The target is peptide deformylase from Bifidobacterium: MIINPSYKPTSDKTASFYEGCLSFDGYQAVRKRWLDITAEWDDEDGKHHSEPLHGWPARIFQHETDHLSGELYIDRAEIRSLTTTENLEDYWCDDPVPTEAAEELGFAL

The starting design is a 71-residue helical minibinder: GLASPREIRQYLFAMAFAVSAKQRAAEDDPKELARIERVANRIEQRIQTLASKGELTDADLDRFMRELMSQ

The predicted pose of the binder on its target:
């Protein structure tokens, strides 16, 4: 169980990816995330944990941690990237970086 | 039954740590690292899709974890 999560970047590397959350059911938008972080949290026994995370794990930890503090991914997302989850299914390749969407919708990666 | 928002969040945290472990096992193999990232991203997107339709179940989450761990 993850309690009181927090993170700090451990490099300047970032990348942009489509994200969604249950608070905005059916919509997704592109947000930039740190690619390298130190993740910290407490377990249900009160023991403190610290772990380096990279790439996809780092992105997820940041998204879910922010959500617990009341920040939604949309708060700092590229507004031009906003689309429906269904539309993304129709256009998504397997590439996690949305290069085609950025060209078509006119936003920066 | 249907997965709650809290169950989905805890699942995503658990998934992040499972993927991190697989990345460490792959070391500096760039093809394997890219494959792990693609699998994780596809599972996350399927979770978002099913949740947006109100169709995501605890059984789906268990199946997705087994799919991930079999990679």
């Amino acid at each position: 169980m993850i309690i009181n999560p927090s993170y700090k970047p451990t490099s300047d590397k970032t990348a942009s990816f489509y994200e969604g959350c249950l608070s905005f059911d059916g919509y997704q938008a592109v947000r930039k995330r740190w690619l390298d972080i130190t993740a910290e949290w407490d377990d249900e026994d009160g023991k403190h944990h610290s772990e380096p995370l990279h790439g996809w794990p780092a992105r997820i930890f940041q998204h879910e941690t922010d959500h617990l503090s009341g920040e939604l991914y949309i708060d700092r997302a590229e507004i031009r990237s906003l689309t429906t989850t269904e539309n993304l299914e129709d256009y998504w390749c397997d590439d996690p970086v949305p290069t085609e969407a950025a060209e078509e919708l006119g936003f920066a990666l | 039954g249907l997965a709650s928002p809290r169950e989905i969040r805890q699942y995503l945290f658990a998934m992040a740590f499972a993927v991190s472990a697989k990345q460490r096992a792959a070391e500096d193999d760039p093809k394997e690292l890219a494959r792990i990232e693609r699998v994780a991203n596809r599972i996350e997107q399927r979770i978002q899709t099913l949740a947006s339709k109100g169709e995501l179940t605890d059984a789906d989450l268990d199946r997705f974890m087994r799919e991930l761990m079999s990679q």

The binder's first helix lies along a hydrophobic patch that includes target Ile2, Trp56, Pro57, Ile60 and Phe61. Its second helix also covers target Trp56 and reaches a more polar stretch holding Gln28, Arg59, Glu89 and Asp94. All structures and changes in binding described here are computed, not measured.

## Design 1: R42Y

As a result of R42Y, predicted affinity toward the target drops. Binder Arg42 forms a salt bridge with target Asp94, which a neutral tyrosine cannot keep. The variant has no reliably modelled position on the target, so the missing charge is only a likely cause.

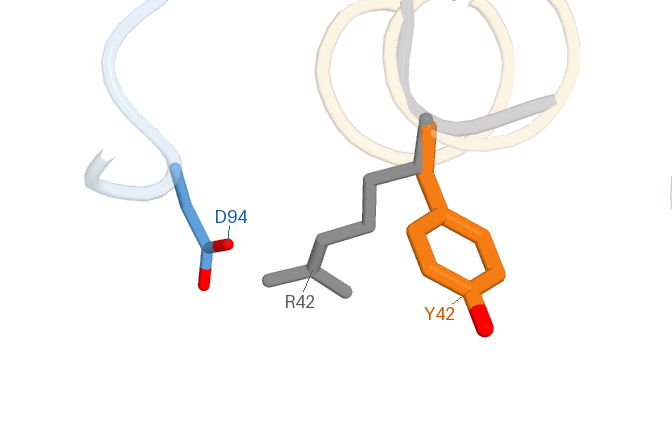
R42Y is overlaid on the earlier pose beside target Asp94, with the old side chain gray, the new one orange and the target blue. Dashes in these pictures mark polar contacts in a single prediction; the description keeps to bonds found in a majority of the models.

## Design 2: E37S

Binding-wise, the E37S variant is predicted to be impaired. Binder Glu37 rests against target Trp56 and hydrogen-bonds to its backbone. The variant's placement is uncertain, but serine is probably too short to do either job.

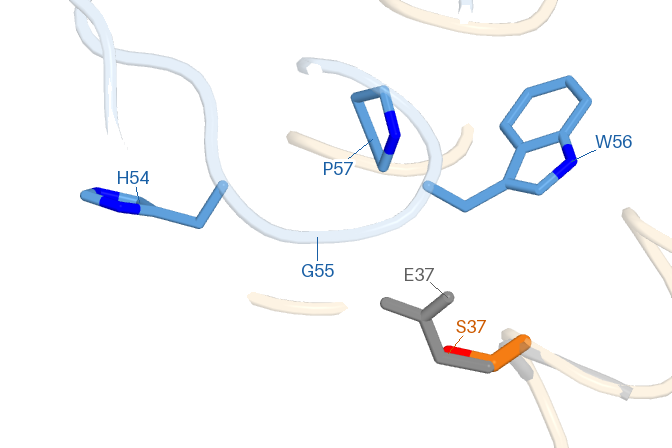
E37S is overlaid on the earlier pose near target His54, Gly55, Trp56 and Pro57.

## Design 3: R42K/Q45E

When R42K/Q45E is introduced into the best design so far, modelled binding weakens. Binder Arg42 pairs with target Asp94, while binder Gln45 hydrogen-bonds to target Gln28 and touches Trp92. Lysine keeps the charge with a different geometry, and glutamate brings negative charge toward an acidic surface. Without a dependable pose, either could be responsible.

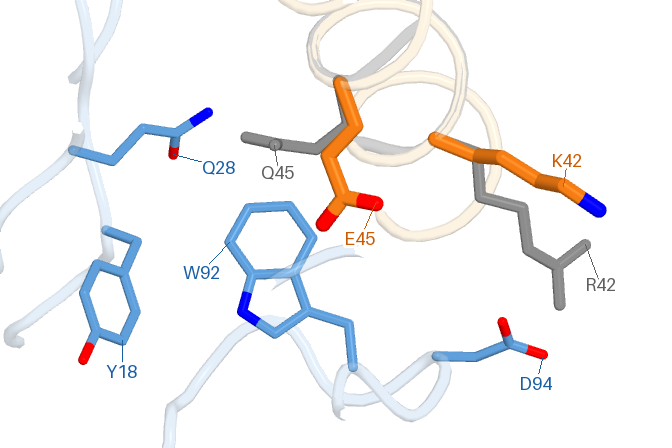
R42K/Q45E is overlaid on the earlier pose with target Tyr18, Gln28, Trp92 and Asp94.

## Design 4: F13H/S52T

With F13H/S52T, some predicted affinity is lost. Binder Phe13 nestles among target Ile2, Pro5, Phe61, Glu64 and Leu68, whereas binder Ser52 only grazes the target. A more polar histidine may suit those largely greasy surroundings less well, though the new contacts are unresolved and the threonine could contribute.

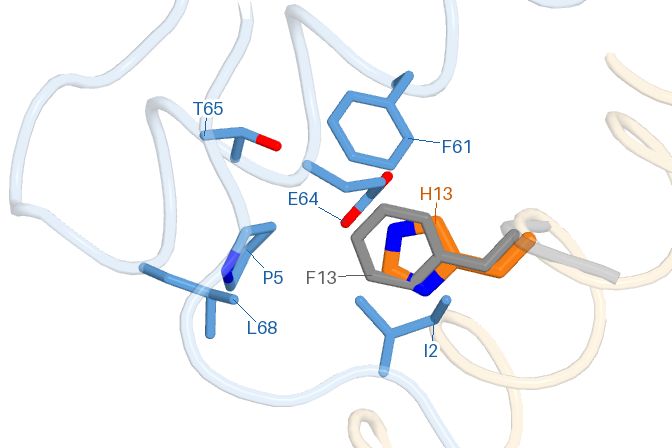
F13H is shown among target Ile2, Pro5, Phe61, Glu64, Thr65 and Leu68.

## Design 5: R24I/A51Q

The R24I/A51Q variant is expected to bind less well. Isoleucine cannot reproduce the salt bridge from binder Arg24 to target Glu51, and glutamine adds bulk where binder Ala51 skims target Leu22 and Asp25. The variant cannot be placed with confidence, and the effects are not separable here.

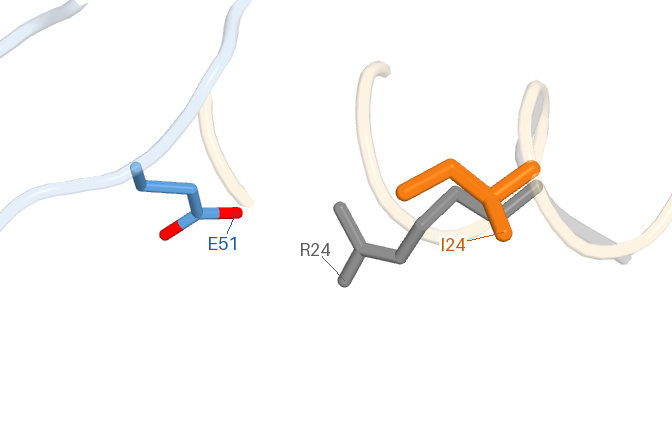
R24I is overlaid on the earlier pose opposite target Glu51.

## Design 6: Q10M/A51S

Introducing Q10M/A51S leaves predicted binding essentially unchanged. Binder Gln10 hydrogen-bonds to the backbone of target Ile2, and methionine leans on that residue instead. Binder Ser51 hardly reaches the target. Meanwhile, target Arg59 trades a hydrogen bond with binder Asn41 for a salt bridge with binder Glu44. These exchanges seem to balance, and the edits are not kept.

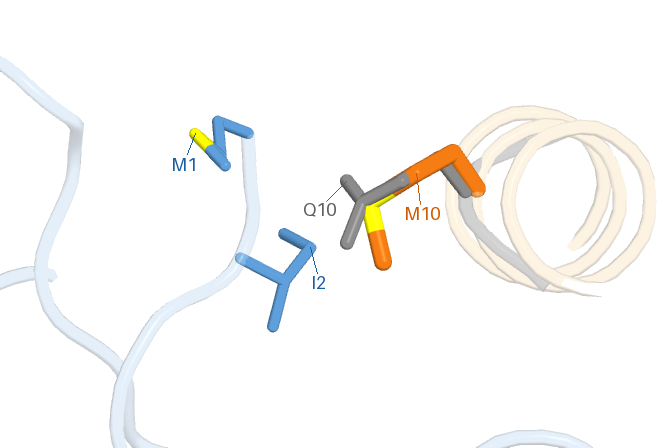
Q10M is shown beside target Met1 and Ile2.

## Design 7: R24M

As a result of R24M, computed affinity falls. Methionine keeps much of the length of binder Arg24 but has no charge to offer target Glu51. No trustworthy pose emerges, yet this lone edit suggests that the arginine's charged tip matters in the starting design.

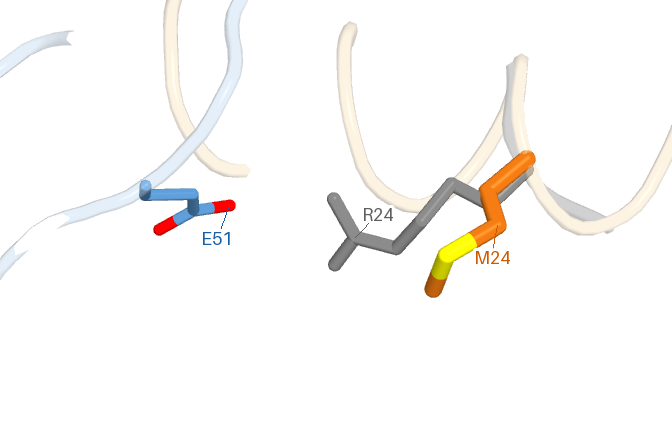
R24M is overlaid on the earlier pose next to target Glu51.

## Design 8: M15K/R24K

In predicted binding, the M15K/R24K variant is impaired. Binder Met15 lies against target Trp56, and lysine puts a charge into that hydrophobic contact. Binder Lys24 could in principle still pair with target Glu51, though with less reach than arginine. The bound arrangement is unclear, and neither edit can be singled out.

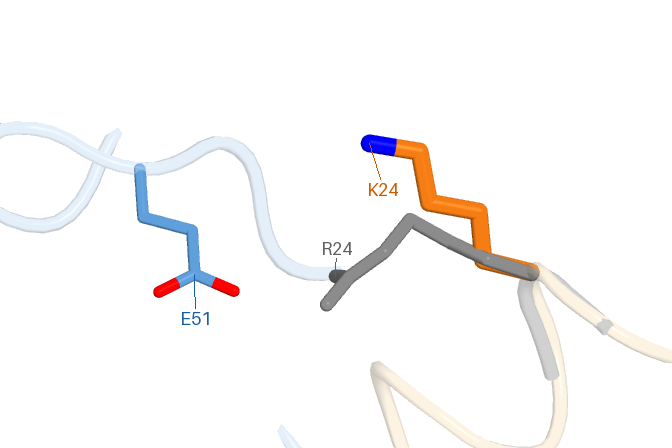
R24K is overlaid on the earlier pose with target Glu51.

## Design 9: E37A

When E37A is introduced, binding is predicted to weaken. The variant's contacts are uncertain, but a methyl group cannot replace the hydrogen bond from binder Glu37 to the backbone of target Trp56. Together with the serine result, this suggests that the position needs reach as well as polarity.

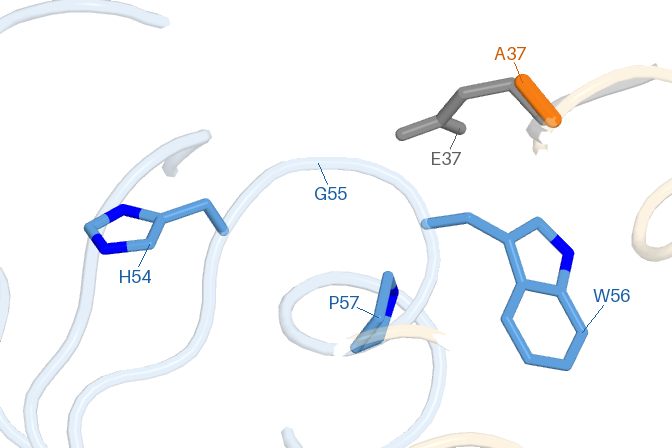
E37A is overlaid on the earlier pose by target His54, Gly55, Trp56 and Pro57.

## Design 10: A16M

As a result of A16M, predicted affinity is gained. Binder Ala16 touches target Pro57 and Ile60. Methionine keeps these contacts and extends to target Phe61, probably filling hydrophobic space that alanine leaves empty.

The surroundings also adjust. Binder Gln23 gains a hydrogen bond to the backbone of target His54, binder Glu37 meets target Gly55, and binder Glu44 forms a salt bridge with target Arg59. Binder Pro5, Arg9 and Gln10 give up contacts with target Leu22, Leu68 and Ile2, respectively. A16M is carried forward.

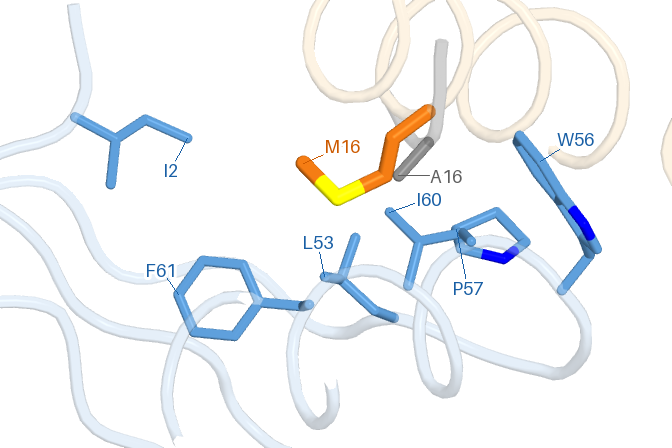
A16M is shown among target Ile2, Leu53, Trp56, Pro57, Ile60 and Phe61.

## Design 11: F13M/N41H

Binding-wise, the F13M/N41H variant is predicted to be improved. Binder Met13 contacts target Ile2 and Glu64, as the phenylalanine does by this stage. Binder His41 stays against target Pro96 but lacks the asparagine's hydrogen bond to target Arg59. Elsewhere, binder Arg9 and Gln48 pick up target Leu22 and Phe24, respectively. Contacts at the edited positions do not explain the gain, which may reflect a shift in fit. Both edits are kept.

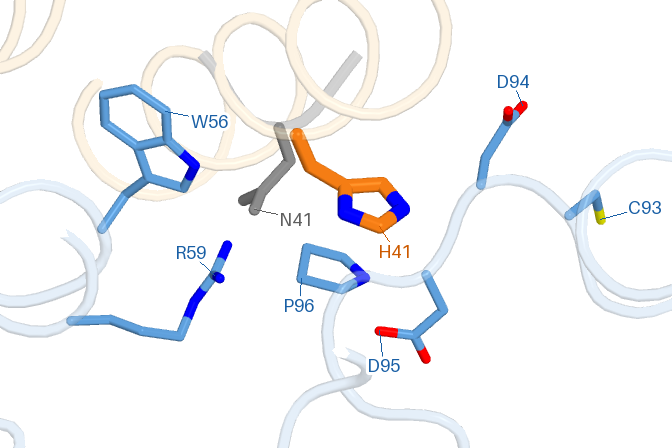
N41H is shown with target Trp56, Arg59 and the loop from Cys93 to Pro96.

## Design 12: E37A/A51Y

When E37A/A51Y enters the best design so far, modelled binding is greatly weakened. Binder Glu37 again loses the side chain that bonds to the backbone of target Trp56, while tyrosine may crowd the spot where binder Ala51 now meets target Phe24. No reliable pose is found. E37A is unfavorable alone in the starting design, but the tyrosine's share is unknown.

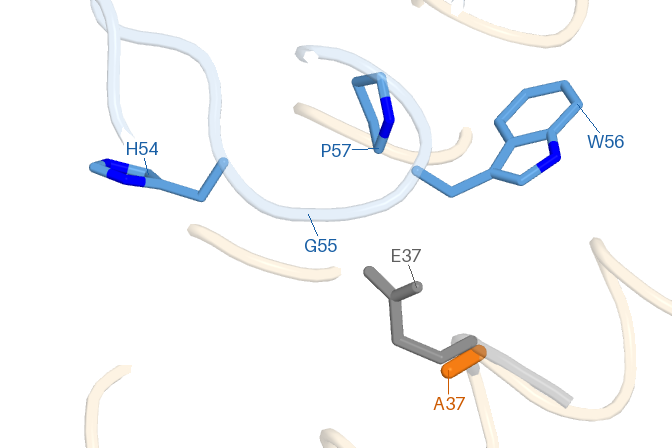
E37A is overlaid on the earlier pose alongside target His54 through Pro57.

## Design 13: R9W/Q48K

With R9W/Q48K, predicted affinity is neither gained nor lost. Binder Trp9 rests on target Glu64, giving up the arginine's salt bridge there and its contact with target Leu22. Binder Lys48 retains contact with target Phe24 and adds hydrogen bonds to target Gln28 and the Tyr18 backbone, but sits near the like charge of target Arg59. Binder His41 also reaches target Asp95. Gains and costs plausibly cancel, and neither edit is kept.

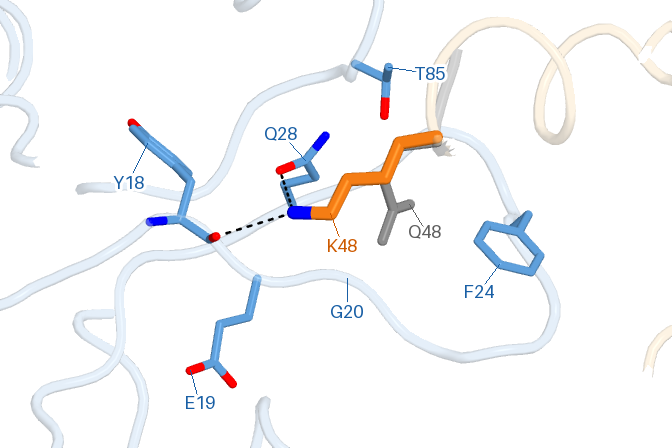
Q48K is shown with target Tyr18, Glu19, Gly20, Phe24, Gln28 and Thr85.

## Design 14: E37V/I47Y

The E37V/I47Y variant is predicted to be severely impaired. Valine cannot supply the hydrogen bond from binder Glu37 to the backbone of target Trp56, and tyrosine adds a large ring where binder Ile47 just brushes target Phe24. Placement is uncertain and either edit may contribute, though the loss agrees with the earlier replacements of Glu37.

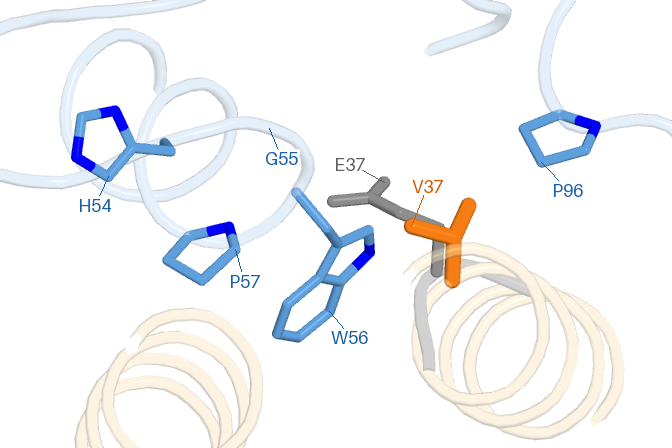
E37V is overlaid on the earlier pose near target His54 through Pro57, and Pro96.

## Design 15: M13D/M15F

When M13D/M15F is introduced, computed binding weakens sharply. Binder Met13 lies against target Ile2 and Glu64, so aspartate would face both a hydrophobic neighbor and a like charge. Phenylalanine may also fit target Trp56 less readily than the flexible binder Met15. Both explanations are tentative, since the variant has no well-defined bound position.

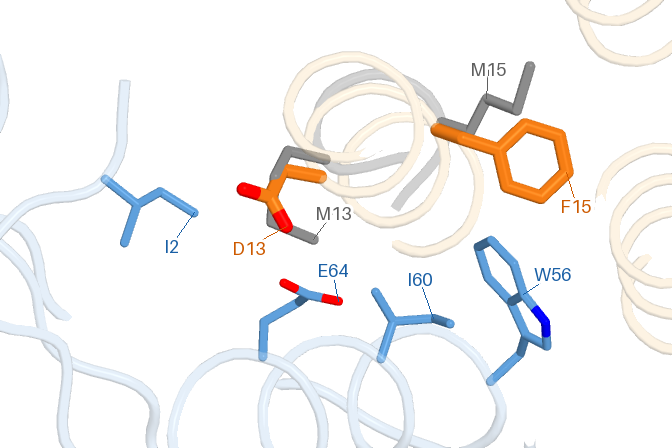
M13D/M15F is overlaid on the earlier pose with target Ile2, Trp56, Ile60 and Glu64.

## Design 16: I8V/T49F

As a result of I8V/T49F, a great deal of predicted affinity is lost. Binder Ile8 contacts target Phe24, whereas the shorter valine only skims target Leu22. Binder Gln48 loses Phe24 as well. Binder Phe49 presses against target Thr85, Glu86 and Glu89, a patch the threonine scarcely reaches. Uncovering a hydrophobic ring while covering acidic groups that prefer water could be a poor trade.

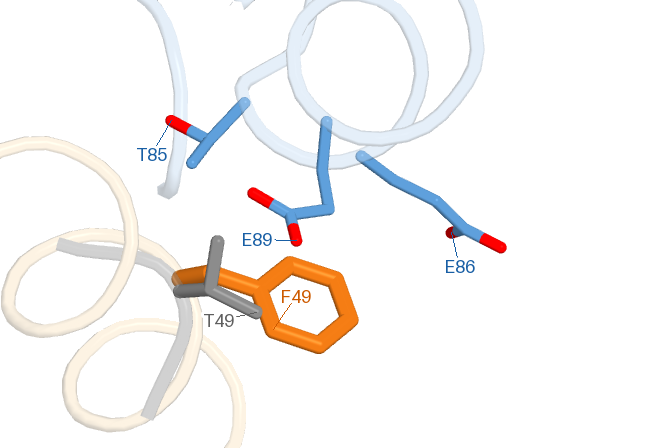
T49F is shown against target Thr85, Glu86 and Glu89.

## Design 17: P5L/D58A

In modelled binding, the P5L/D58A variant is improved. Binder Pro5 makes only glancing contact with target Leu22, while leucine settles against target Phe24. Binder Ile47 joins it on that ring, and binder Gln48 gains contact with target Gln28. Binder position 58, on the third helix, has no lasting target contact before or after. Better burial of target Phe24 is a plausible cause, although the edits are not tested apart. Both are carried forward.

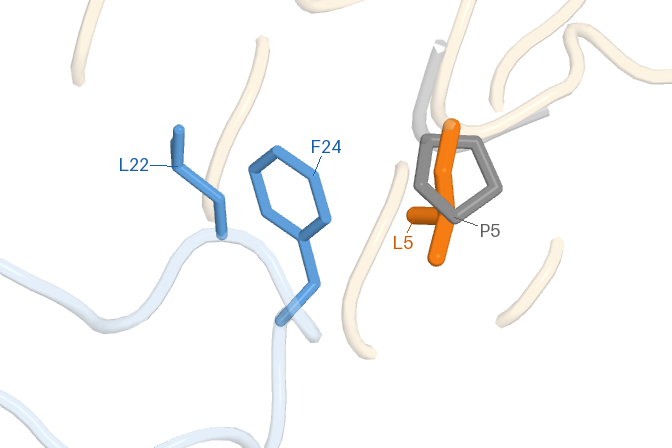
P5L is shown beside target Leu22 and Phe24.

## Design 18: L12M/E44A

When L12M/E44A is introduced into the best design so far, predicted binding is much weaker. Binder Glu44 lies along target Trp56, hydrogen-bonds to it and forms a salt bridge with target Arg59, while binder Leu12 only lightly touches the target. Losing the glutamate seems the likelier cause, but the pose is unresolved and the methionine cannot be ruled out.

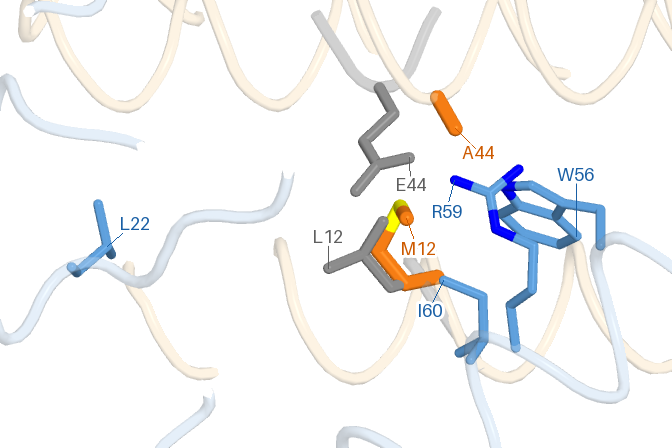
L12M/E44A is shown with target Leu22, Trp56, Arg59 and Ile60.

## What the predictions favor

The best design overall carries P5L/F13M/A16M/N41H/D58A and is predicted to bind far better than the start: GLASLREIRQYLMAMMFAVSAKQRAAEDDPKELARIERVAHRIEQRIQTLASKGELTAADLDRFMRELMSQ

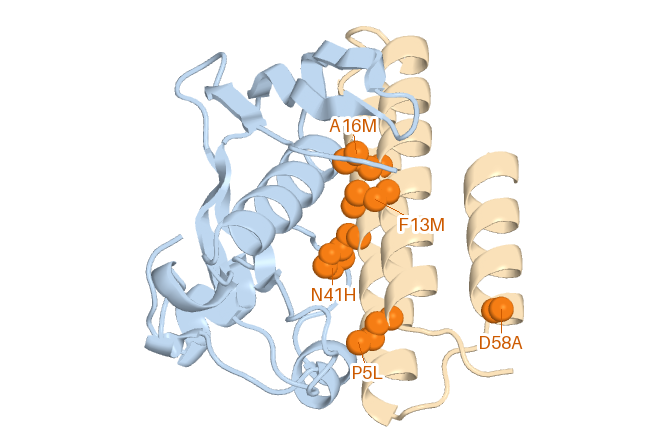
The final complex shows the target in pale blue and the binder in pale orange, with side chains that differ from the start as orange spheres.

On the binder's first helix, the predictions favor hydrophobic side chains with enough reach. The clearest case is binder Met16, which spans target Pro57, Ile60 and Phe61. Binder Met13 and Phe17 cover target Ile2, and binder Met15 and Val19 cover target Trp56. Binder Leu5 and Ile8 surround target Phe24 together with Ile47, Gln48 and Ala51 from the binder's second helix.

On that second helix, they also favor well-placed polar groups: binder Glu37 at the backbone of target Trp56, and binder Glu44 between target Trp56 and Arg59. Binder Arg38 and His41 meet target Asp95 and Pro96. Arginine is preferred at binder positions 24 and 42 in the starting design, although neither salt bridge features in the final interface.

The predictions argue against replacing binder Glu37 or those arginines. With less certainty, because the edits come in pairs, they also disfavor polar or charged residues at binder positions 13 and 15, shorter side chains at 8 and 44, and large aromatic rings at 47, 49 and 51.